How can a small helical protein grip a surface crowded with charge? The site on this bacterial DUF488 domain-containing protein mixes arginines and lysines with acidic residues and a few nonpolar side chains, and any polar group that a binder covers needs a partner to replace the water it loses. The structures and binding outcomes here all come from modelling, not measurement.

Target sequence: MIRETDTFAKKKAIPQGDTVVDVSRSRDNKGEVSPLAPSRKLQDDWNQGRIVWKDYVERYYQELKENKEANSLIEEIADLAAQGDVWLVGMEREYPCHRFLVKQIVERILVGRGVLGKPEDYSECYERYKNLTRPEIKALTEPIQSP

Starting design, a 94-residue minibinder: MREEIARELQREIRELLREMEEYAREVGIEPSDLYEEEDPGDTIEGLENYFYRLLDEILENIDEYEDPEELFYELLDIYYAIEDRLYQAEELAA

The binder meets the target with its second and third helices. Each mutant is built from and compared with the reference, the best design so far.

How does T43D/E60D/L76I affect binding to the target? Predicted binding is reduced. Binder position 43, in a loop, makes no steady contact with either side chain. In helix 2, the shorter D60 gives up the salt bridge and backbone hydrogen bond that E60 makes with target K11. In helix 3, I76 packs against target M91 as leucine does. The contacts alone cannot say which change is responsible.

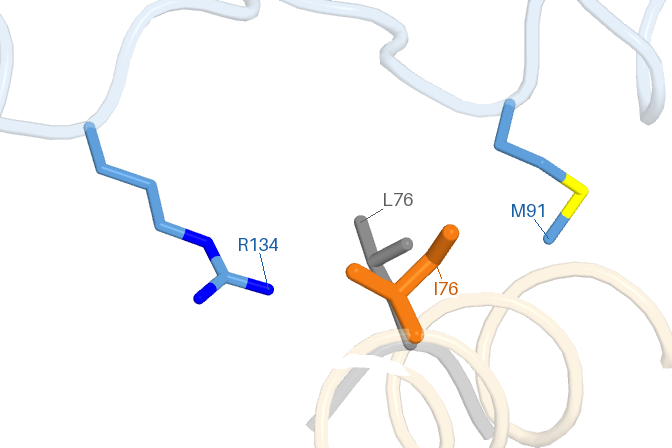
L76I near target M91 and R134, with the old side chain gray, the new one orange and target residues blue. Each close-up shows one of several predicted models, with close polar atoms joined by dashes; the text follows the consensus of the predictions, so the two can differ.

What does L55P/D84P do to the strength of the complex? It greatly weakens it in the model, leaving no reliable bound arrangement. In the reference, L55 grazes target M91 and D84 sits near the like charge of target D44. Proline lacks the backbone NH that a helix needs, so placing one in each binding helix probably distorts both.

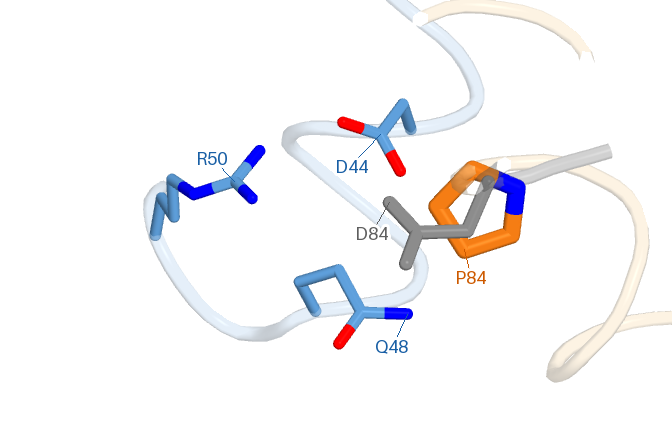
D84P with target D44, Q48 and R50.

Is L59P/E90P tolerated without loss of affinity? No, predicted affinity falls steeply, and the binder cannot be placed with confidence. The changes remove L59, which packs against target M91, and E90, which forms a salt bridge with target R40. Helix disruption probably adds to those losses.

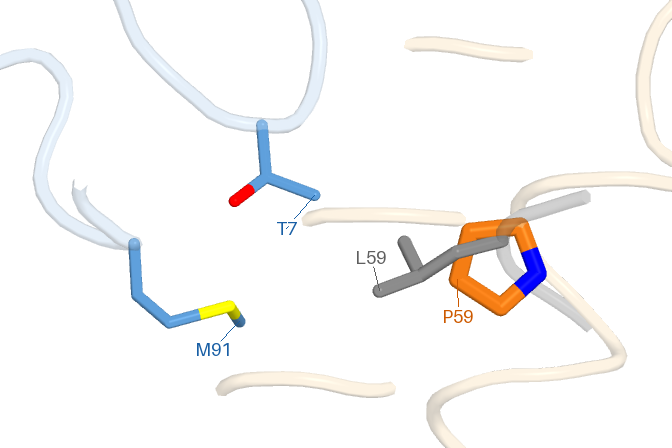
L59P, overlaid on the reference pose, with target T7 and M91.

Does E60D/Y79Q weaken or strengthen the association? Neither, by prediction, and the reference stays. D60 again hardly reaches target K11, and Q79 in helix 3 only brushes target M91, where tyrosine packs. Binder Y52 also loses its hydrogen bond to target R40, but binder D84 gains contact with target Q48 and a salt bridge to target R50, which may offset the losses.

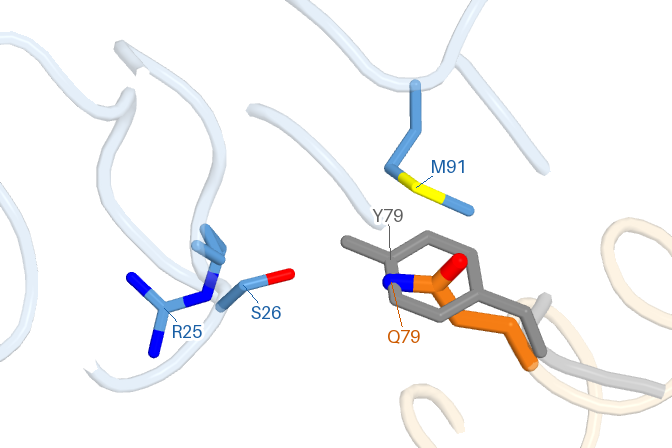
Y79Q with target R25, S26 and M91.

Is L59Y/L76V a stronger binder? No, it is predicted to be weaker. Y59 keeps contact with target M91 and adds target T7, while the shorter V76 nearly loses M91. Both mutants with a beta-branched residue at 76 fare worse, suggesting that leucine's reach or helix preference matters, though neither isolates that change.

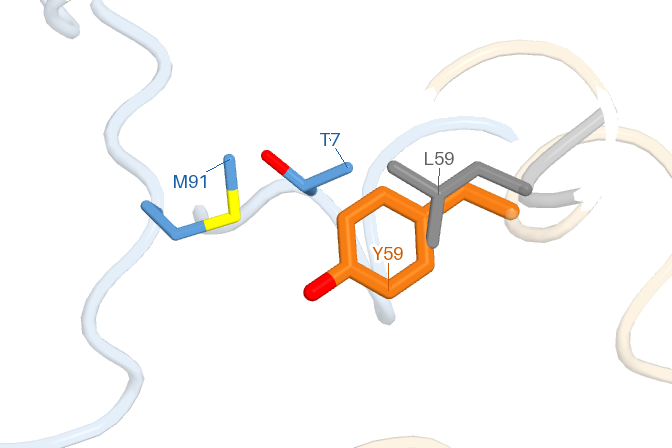
L59Y with target T7 and M91.

What follows for binding from F72W/Y80L/D84L? Modelled binding drops sharply, with no dependable pose. In the reference's helix 3, F72 nestles among target T7, F8, M91 and R93, while Y80 lies against target N47 and hydrogen-bonds to target E92. Tryptophan may be too bulky at 72, and leucines at 80 and 84 offer no hydrogen bonds to a polar surface.

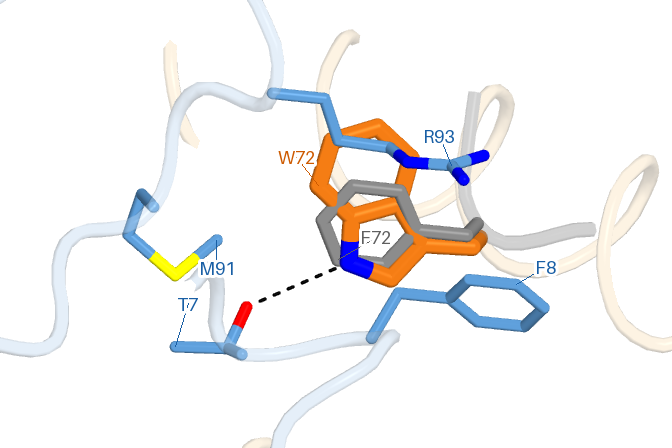
F72W with target T7, F8, M91 and R93.

What effect does L55F/F72Y/D84S have on the complex? It strengthens the modelled complex, and this mutant becomes the reference. F55 packs against target M91, which leucine only grazes. Y72 still lies against target T7, F8 and R93, and now hydrogen-bonds to the M91 backbone. S84 replaces a like-charge encounter with a hydrogen bond to target D44. Together these apparently outweigh the packing lost between binder L59 and target M91, and between binder Y52 and target S26.

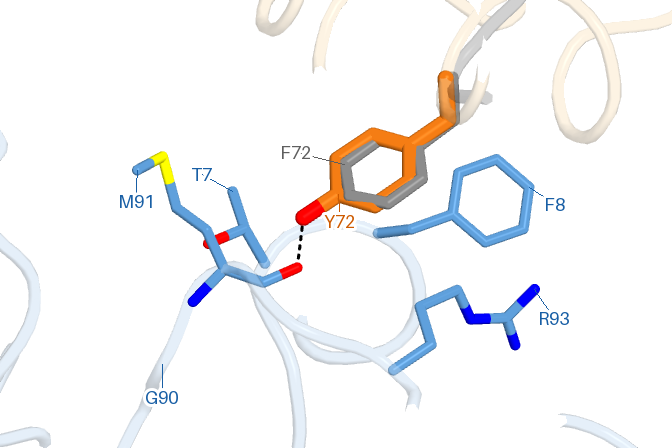
F72Y with target T7, F8, G90, M91 and R93.

Can the binder take E69N/Y73F and keep its affinity? No, the predicted loss is large. In helix 3, E69 packs against target F8 and forms a salt bridge with target R93, whereas N69 manages only a hydrogen bond to R93. The ring at 73 shifts from R93 to target E94 and R134, and binder E60 loses its backbone hydrogen bond to target K11. A looser hold on R93 is a likely cause.

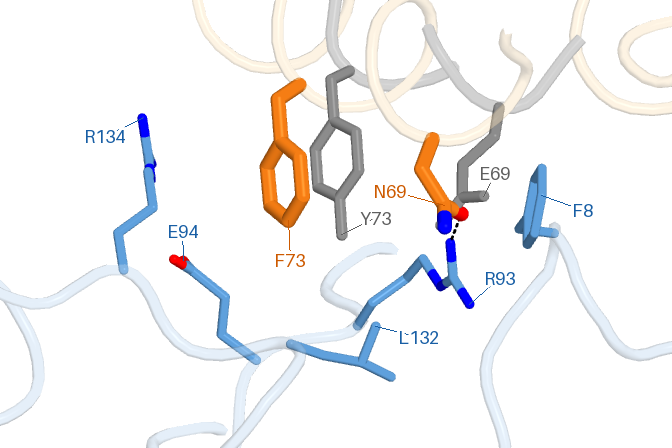
E69N/Y73F with target F8, R93, E94, L132 and R134.

Does E60D/Y87R loosen or tighten the association? The model has it tighter, and both changes are carried forward. R87 in helix 3 keeps tyrosine's packing against target R40, K41 and D44 and adds a salt bridge to D44, despite the like charge of target R50 nearby. D60 loses the backbone hydrogen bond to target K11. Since E60D also appears in a weaker mutant and an unchanged one, the new salt bridge is the likelier explanation, though it is not tested alone.

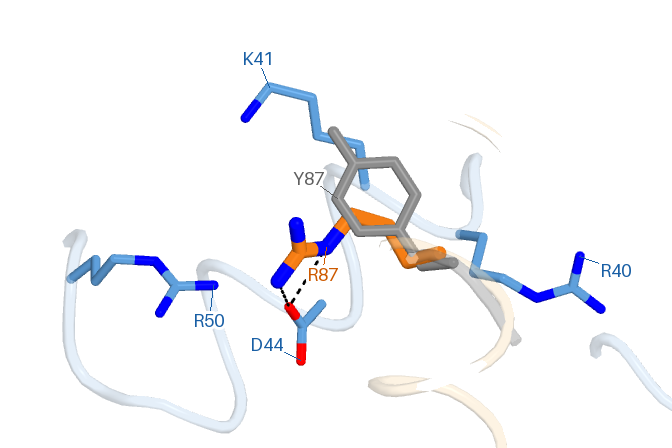
Y87R with target R40, K41, D44 and R50.

Does E37A/I78L/R85H bind more strongly? No, it is predicted to bind far more weakly, without a trustworthy pose. In the reference, neither E37 in a loop nor I78 and R85 in helix 3 touch the target steadily. The contacts do not explain this result, though an effect on the binder's own fold is possible.

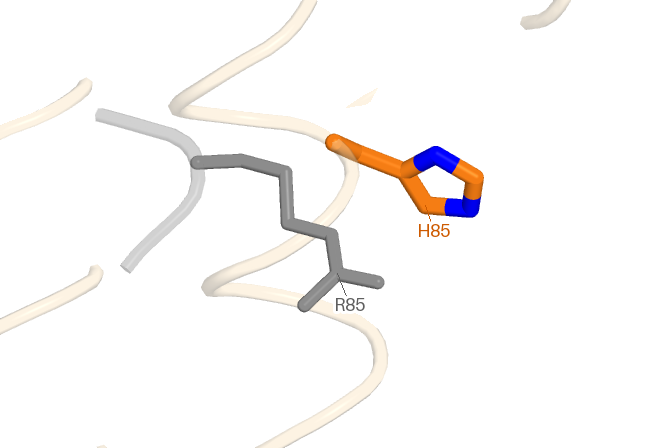
R85H, overlaid on the reference pose, with no target residue close enough to draw.

How does binding respond to D56A/D60E/E69K? It is greatly reduced in the prediction, and no clear pose emerges. D56 in helix 2 only skims target R27, and D60E restores a residue present in earlier references. E69K is the leading suspect, because it puts a positive charge where glutamate pairs with target R93.

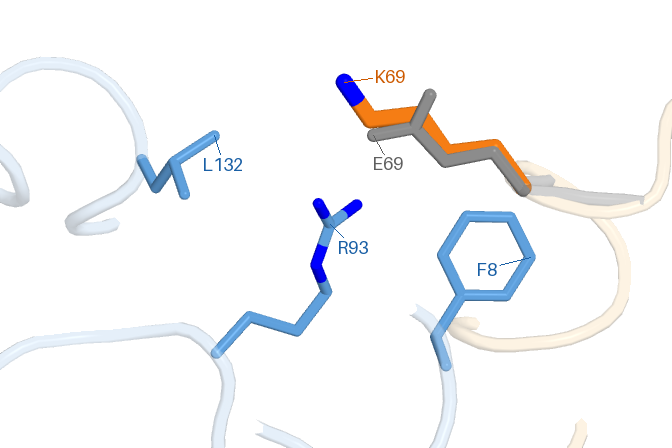
E69K, overlaid on the reference pose, with target F8, R93 and L132.

What does G46V/L59V do to the complex? It weakens it considerably in the model. Position 46 in helix 2 makes no steady contact either way, and position 59 trades a light touch on target T7 for packing against target K11. Elsewhere, binder I44, Y52 and D60 gain contacts with target R40, S26 and K11, respectively. However, Y52 loses its packing on target R27 and its hydrogen bond to R40, and binder Y72 loses its bond to the target M91 backbone. The valines may shift helix 2 at the expense of more valuable contacts.

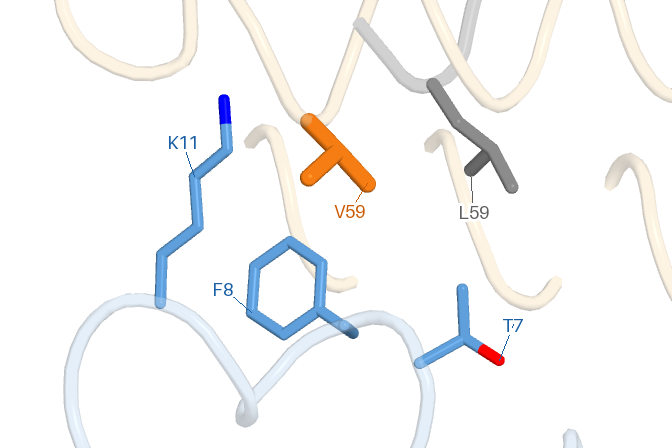
L59V with target T7, F8 and K11.

Is affinity preserved with Y79M/Y80F? No, much of the predicted affinity is lost, along with any credible pose. Y79 packs against target M91, while Y80 lies against target Q43 and N47 and hydrogen-bonds to target E92. Phenylalanine lacks the hydroxyl for that bond. Because an earlier mutant tolerates glutamine at 79, suspicion falls more on position 80.

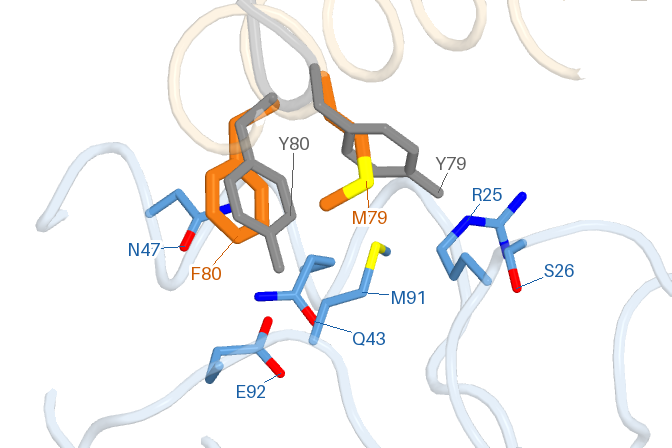
Y79M/Y80F, overlaid on the reference pose, with target R25, S26, Q43, N47, M91 and E92.

Is the association weaker or stronger with M1G/T43I? It is computed to be far weaker, and the binder's placement becomes uncertain. Both positions lie in binder loops without steady target contact in the reference, so the interface offers no explanation.

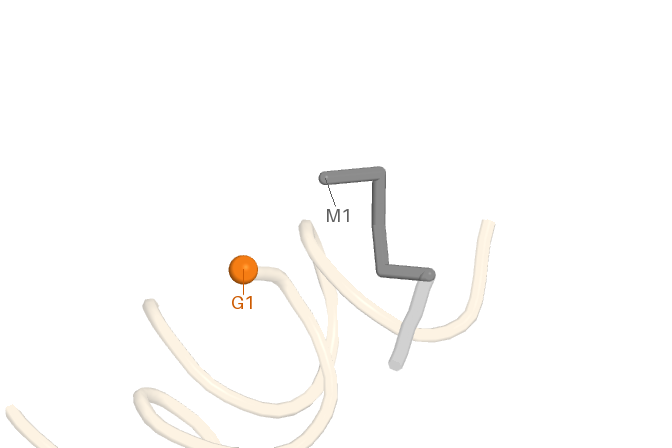
M1G, overlaid on the reference pose, with no target residue close enough to draw.

Is R53W/Y79F a stronger binder? Yes, it is predicted to be stronger, and it becomes the reference. Position 53 in helix 2 has no steady target contact before or after. F79 keeps its packing against target M91 and adds target R25. Nearby, binder Y80 and E83 gain packing against target E92 and R25, respectively, and binder N49 gains a hydrogen bond to target R27. Dropping the hydroxyl may let the ring settle closer, although W53 could contribute indirectly.

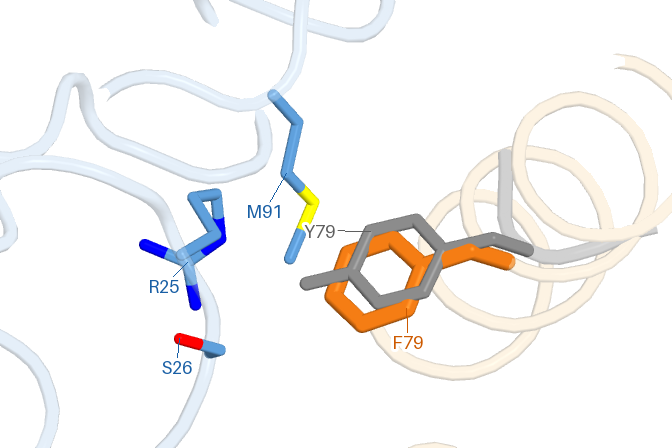
Y79F with target R25, S26 and M91.

This mutant is the best design overall. It carries R53W/L55F/E60D/F72Y/Y79F/D84S/Y87R, has a confidently modelled interface and is predicted to bind far better than the starting design.

Final sequence: MREEIARELQREIRELLREMEEYAREVGIEPSDLYEEEDPGDTIEGLENYFYWLFDEILDNIDEYEDPEELYYELLDIFYAIESRLRQAEELAA

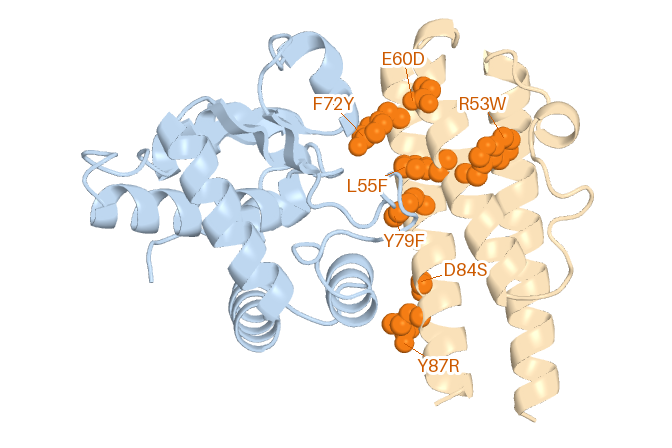
The final complex, with the target pale blue, the binder pale orange and side chains that differ from the start as orange spheres.

The predictions favor a binder that covers the target's nonpolar spots and pairs its charges. Binder F55, L76 and F79 surround target M91, while I62, P68 and Y72 cover target F8. Tyrosine suits 52, 72 and 80, where it both packs and hydrogen-bonds, to target R40, the M91 backbone and E92, respectively. Glutamates at 48, 69, 83 and 90 meet the target's arginines R25, R27, R40 and R93, with binder Y73 also resting on R93. Target D44 is best met by a small hydrogen-bond donor at 84 and a positive charge at 87.

The predictions disfavor prolines within the binding helices, beta-branched residues at 59 or 76, and loss of the acid at 69 or the hydroxyl at 80. These preferences are inferred from changes made in combination, and even positions away from the interface cannot be assumed free to vary.